Q: The target is a YqgF/RNase H-like domain-containing protein: MPVLLGFDPGRDKCGVVLRSARGEWLFQEVVPAAAALEIIYNLYQQYQPDVLVMGDQTTHRQWRQQLQQRLPGVNLVTVDERYSTLEAQNKYWKLYPAQGWRRLLPPGLRPLPRPVDDVAAMILVERYCQQHSPA

The starting nanobody, numbered sequentially along its chain, is: EVQLVESGGGVVQPGGSLRLSCAASGSISRIDSWYWYRQAAGIERELIATILSSNSTMYVDSVKGRFTISRDNSENTMYLQMNSLRAEDTGLYYCAALILERPPLYEYWGQGTLVTVSS

Folding the sequences together gives this model.
Amino acid sequence: MPVLLGFDPGRDKCGVVLRSARGEWLFQEVVPAAAALEIIYNLYQQYQPDVLVMGDQTTHRQWRQQLQQRLPGVNLVTVDERYSTLEAQNKYWKLYPAQGWRRLLPPGLRPLPRPVDDVAAMILVERYCQQHSPA
Amino acid sequence: EVQLVESGGGVVQPGGSLRLSCAASGSISRIDSWYWYRQAAGIERELIATILSSNSTMYVDSVKGRFTISRDNSENTMYLQMNSLRAEDTGLYYCAALILERPPLYEYWGQGTLVTVSS
């Protein structure tokens, strides 16, 4: 399997994840938007990802240009990110089951304890794999 | 309500060393990650080092091997050890911190500390 870097860009903060060829998540962070390019560059030097997976929102062109400039020859693939934020919220609670007082609330009313841009980036990687996997 | 204060800047000869500190104060439960940026005159501010929530560190190529970022969570303080300083390291050094609490307060900045490397 390829080594996959997932990138969920945002105005203020971004999600960055890296999935190994064995399917393990080797990197998972929410980072400031101002730091995202350099962090991705360092991950490329360390892990040599085969694909950079990004959402197809309207701001992706600016990020694509910056990424291509910083990483000439990058294999950048966009995937559909519709509902990825809602899926990220649901996936967060599956990965990190509610504890303490949050268990007293119905699941739809449980406030997230932090931003989940990193989990959204995981969803983008998973969507890429679904599109490029033999059914 | 959250305040970052840099210290440790000054004038140093090429080849010298400085240690910068960034102390956080105010209503802080935890800081998730820390960042050092620098800005030379007439140039955009650039990220130079980070220590992430996992304690992983990352550096830009121009400072790798010369600068070391670290933190002390018990003191809410981050450090930048700068060795083998060069004239091109001259600039204003800013710290930043990311706090991921709800409601999201996500990024705070210090005022900057000046580093001058000159003979």

A: All structures and binding effects here are computed, not measured, and may be mistaken.

Q: Suppose Y35F+L52Y is introduced into the binder. What happens to binding?

A: It is expected to weaken greatly. In the starting binder, Y35 in CDR1 rests against target P32 and A35, and L52 in CDR2 against target F27 and E29. The variant has no reliable modelled pose, so neither mutation can be singled out.

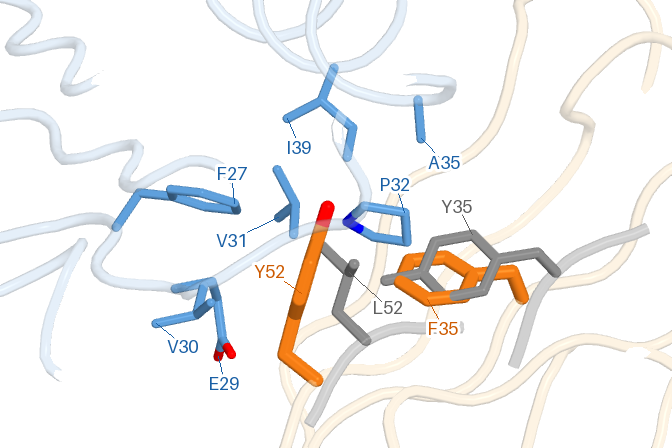
Y35F+L52Y near target F27, E29, P32 and A35, with old side chains gray, new ones orange and target residues blue. Here and below, any dashes link polar atoms that lie close in one sampled model; the description keeps to bonds found in a majority of the models.

Q: Would I regret ordering S54R+Y106F?

A: No, predicted binding improves, making this the running best. In CDR2, R54 keeps serine's backbone hydrogen bond to target E29 and loses its side-chain one, but lies against target Q28 and bonds to its backbone. In CDR3, F106 gives up tyrosine's contact with target K13. Arginine's reach may outweigh repulsion from nearby target R114, though the mutations share the credit.

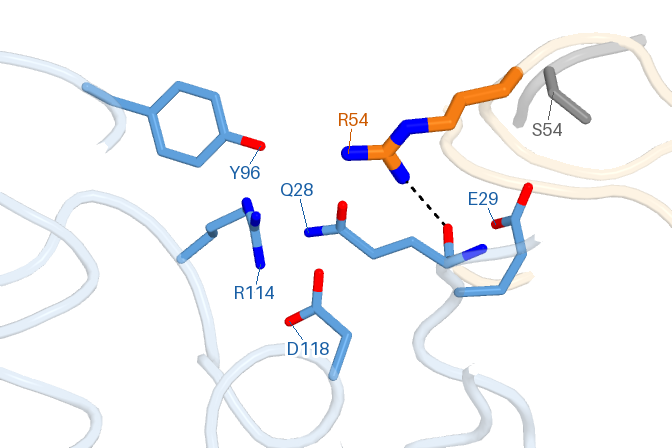
S54R among target Q28, E29 and R114.

Q: Does adding Y35F+S53P disrupt association with the target?

A: Yes, the prediction is severe disruption, with no dependable pose. Proline lacks the hydroxyl and backbone NH of S53, which bonds twice to target E29. F35 also loses tyrosine's hydroxyl, so either change could be responsible.

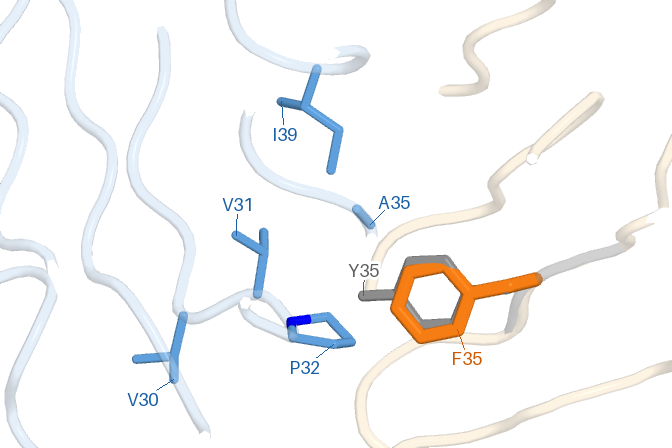
Y35F overlaid on the earlier design's pose, beside target P32 and A35.

Q: Suppose R54G+S56G goes in. How does binding respond?

A: Predicted binding falls sharply, and the model settles on no clear pose. Glycine removes the R54 side chain lying against target Q28, while S56 only grazes target F27 and E29. Two glycines may also make CDR2 too flexible.

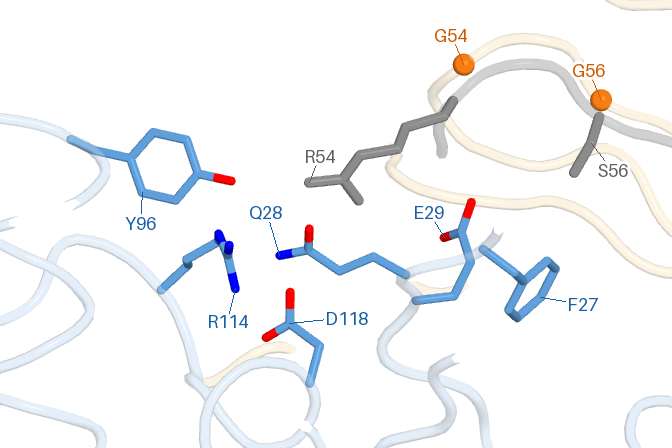
R54G+S56G overlaid on the earlier design's pose, near target F27, Q28 and E29.

Q: Is S53R+R54W an order I'd regret?

A: Probably; predicted binding is far worse. Two bulky residues replace the pair that hydrogen-bonds to target Q28 and E29. Crowding against that strand is plausible, but there is no trustworthy pose to show it.

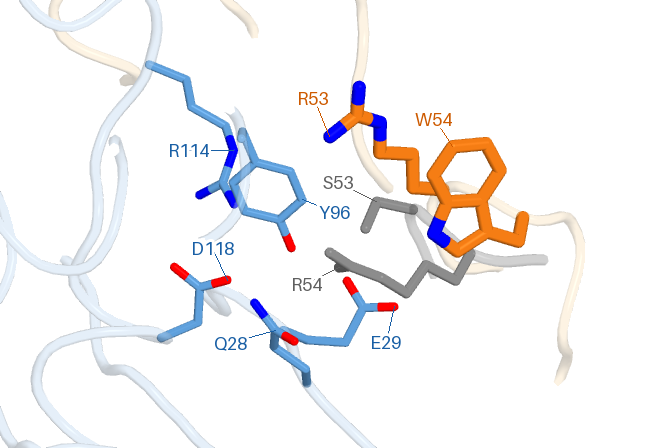
S53R+R54W beside target Q28, E29 and R114.

Q: Does L52I+L105I disrupt association?

A: Yes, it is expected to suffer badly. L52 sits against target F27 and E29, while L105 in CDR3 touches target P115 and makes a backbone hydrogen bond to target K13. Isoleucine branches closer to the backbone and may fit poorly at either site, though the variant's placement is uncertain.

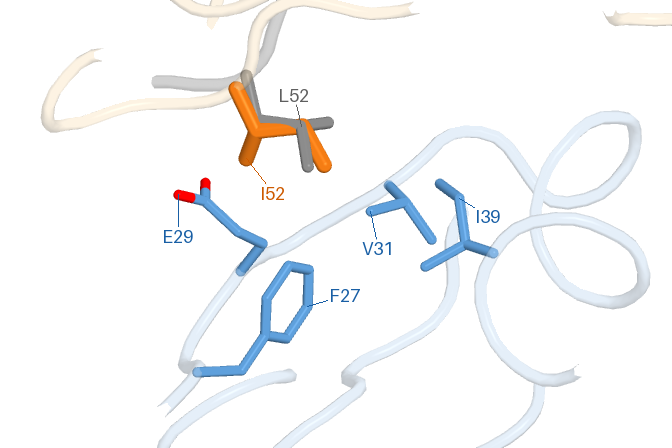
L52I near target F27, E29 and I39.

Q: What happens if Y59D+L105P is introduced?

A: Binding is expected to improve, and both mutations join the running best. D59 in CDR2 keeps the backbone hydrogen bond to target N42, while P105 makes no lasting contact. Elsewhere, binder R54 gains a bond to target Q28 and binder L100 settles against target V30 and P115, although binder M58 leaves target F27 and L43. The benefit may be indirect, perhaps through proline shaping CDR3.

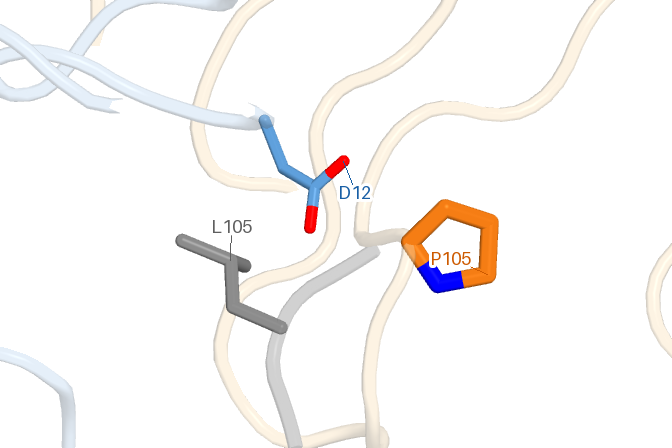
L105P near target D12, with the old binder overlaid on the new pose.

Q: Would I regret ordering S53I+R54K on top of that?

A: Probably; computed binding gets much worse. I53 keeps the backbone bond to target E29 but has no hydroxyl for the second. K54 retains a bond to target Q28 while losing arginine's other links to target Q28, E29 and Y96. Positive charge alone seems unable to preserve this network.

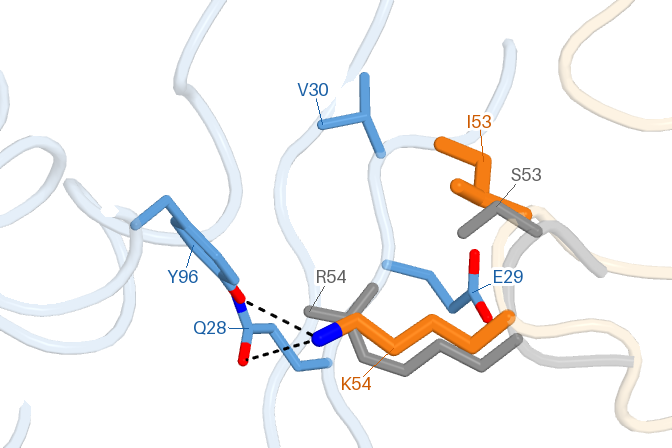
S53I+R54K with target Q28, E29 and Y96.

Q: Does M58L+P105V disrupt association?

A: Yes, strongly, by the prediction. L58 in CDR2 touches target I39 and N42, as methionine does. V105 picks up contact with target K13 while binder F106, which reaches it in the running best, loses it. These modest shifts don't explain so large a drop.

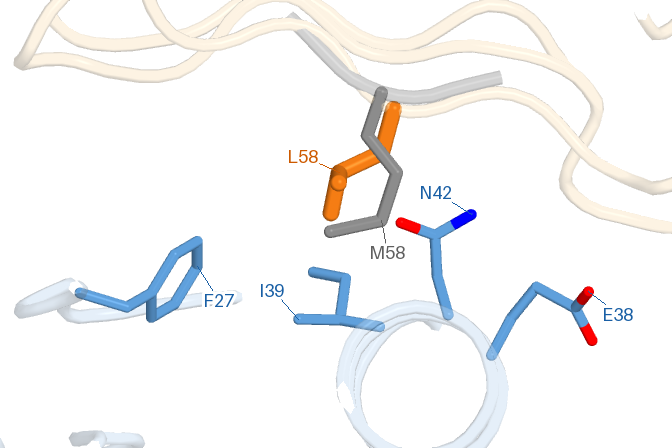
M58L beside target E38, I39 and N42.

Q: Suppose the binder takes L52F+L98M. What happens?

A: Its predicted binding improves, and it becomes the running best. F52 keeps leucine's contacts with target F27 and E29 and also reaches target I39. M98 in CDR3 covers target V30, V31 and P32, just as leucine does. The larger ring may fill the space between strand and helix better, but this round doesn't isolate it.

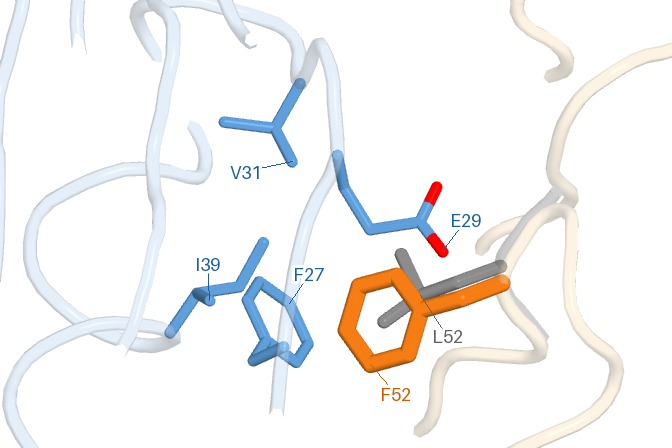
L52F among target F27, E29, V31 and I39.

Q: Is M58N+L100V something I'd regret ordering?

A: Probably; modelled binding drops steeply. The shorter, polar N58 still touches target N42 but loses target E38 and I39. V100 in CDR3 retains leucine's partners, target V30, R114 and P115. Lost packing on the helix is a plausible cause, though the smaller valine may contribute.

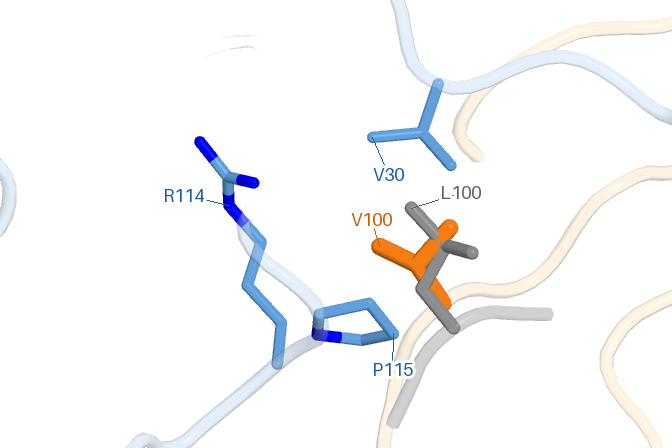
L100V beside target V30, R114 and P115.

Q: Does M58E+E107R interfere with association?

A: Yes, a large loss is predicted, without a convincing pose. M58 lies against target E38, I39 and N42, so glutamate would put a negative charge beside another acid and a hydrophobic side chain. E107R also reverses a CDR3 charge next to target P32, and either could hurt.

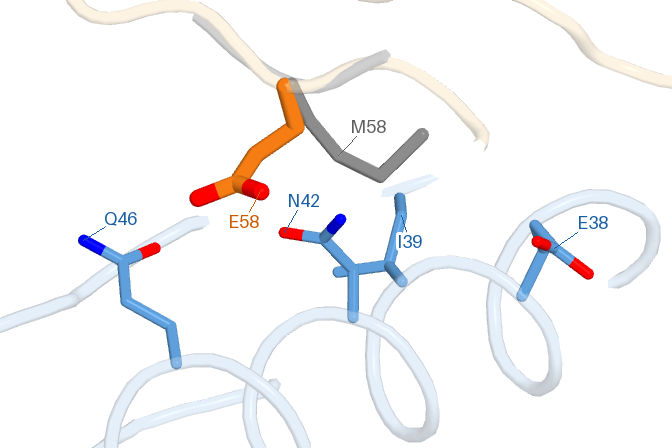
M58E overlaid on the earlier design's pose, near target E38, I39 and N42.

Q: What would D59N+F106S do to binding?

A: Very little change is predicted, so the running best stays. N59 loses the backbone bond to target N42, and S106 merely brushes target K13, whereas phenylalanine rests on target K13 and P115. Those contacts appear dispensable, unless the mutations offset each other.

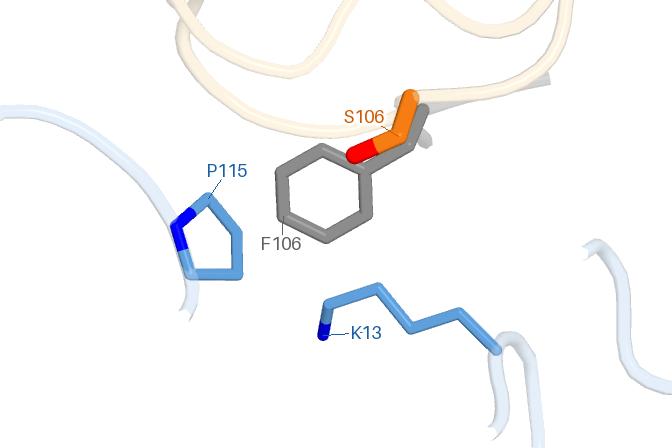
F106S near target K13 and P115.

Q: Would I regret an order for S53R+F106I?

A: Probably; expected binding is far weaker. R53 forms a salt bridge with target D118, but gives up both bonds to target E29 and approaches the positive target R114. I106 keeps target K13 and loses target P115. The salt bridge seems a poor trade for serine's close fit.

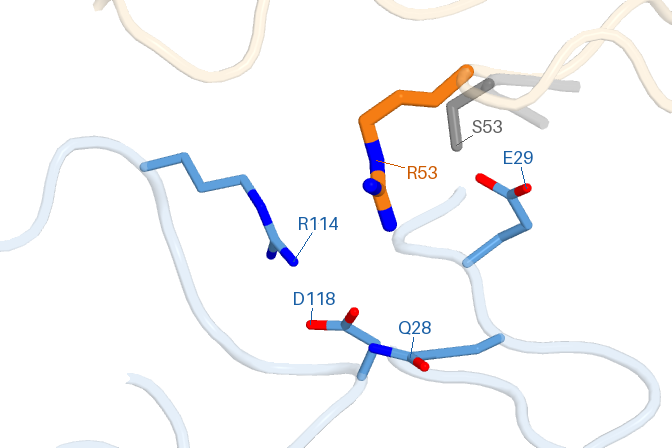
S53R among target E29, R114 and D118.

Q: Does F52Y+F106M disrupt association?

A: Yes, it is predicted to weaken. Y52 still meets target F27, E29 and I39, but M106 has no stable contact. Binder R54 swaps a bond to target Q28 for a salt bridge with target E29 and nears target R114, while binder P105 reaches target P115. A hydroxyl in a partly hydrophobic site, or the rearrangement itself, could be the cost.

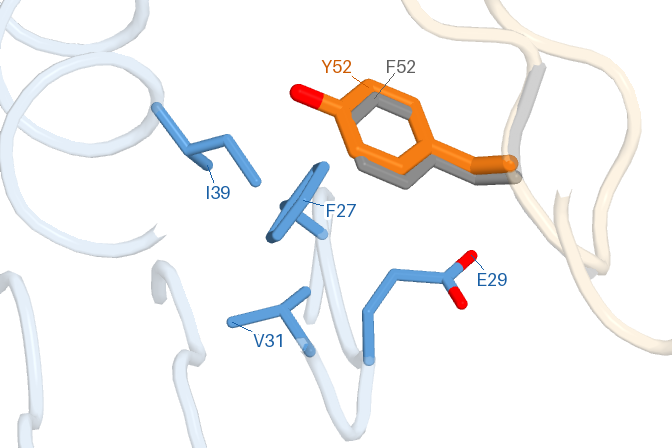
F52Y beside target F27, E29 and I39.

Q: Which design ranks highest overall?

A: The one carrying L52F+S54R+Y59D+L98M+L105P+Y106F. Its interface is confidently modelled, and it is predicted to bind far better than the start: EVQLVESGGGVVQPGGSLRLSCAASGSISRIDSWYWYRQAAGIERELIATIFSRNSTMDVDSVKGRFTISRDNSENTMYLQMNSLRAEDTGLYYCAAMILERPPPFEYWGQGTLVTVSS

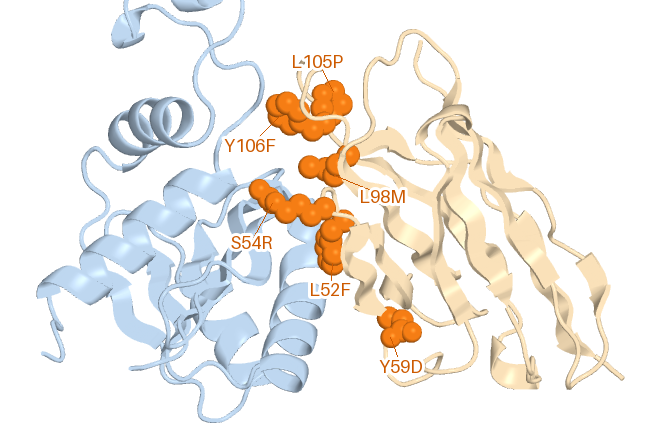
The whole final complex, with the target pale blue, the binder pale orange and side chains that differ from the start as orange spheres.

Q: What does this target want from a binder?

A: The predictions favor a CDR2 that hydrogen-bonds to the target strand at Q28 and E29, using a small serine at 53 and an arginine at 54 that also reaches target Y96. Around this they favor hydrophobic packing: F52 spanning target F27 and I39, M58 along the target helix from E38 to N42, M98 over target V30 to P32, and L100 against target V30, R114 and P115. Binder Y35, on target P32 and A35, looks worth keeping, while binder positions 59 and 106 seem more forgiving.

Because the mutations come in pairs, single-position advice is inferred. With that limit, the predictions disfavor bulk or proline at binder position 53, replacing R54 or M58, and removing the Y35 hydroxyl.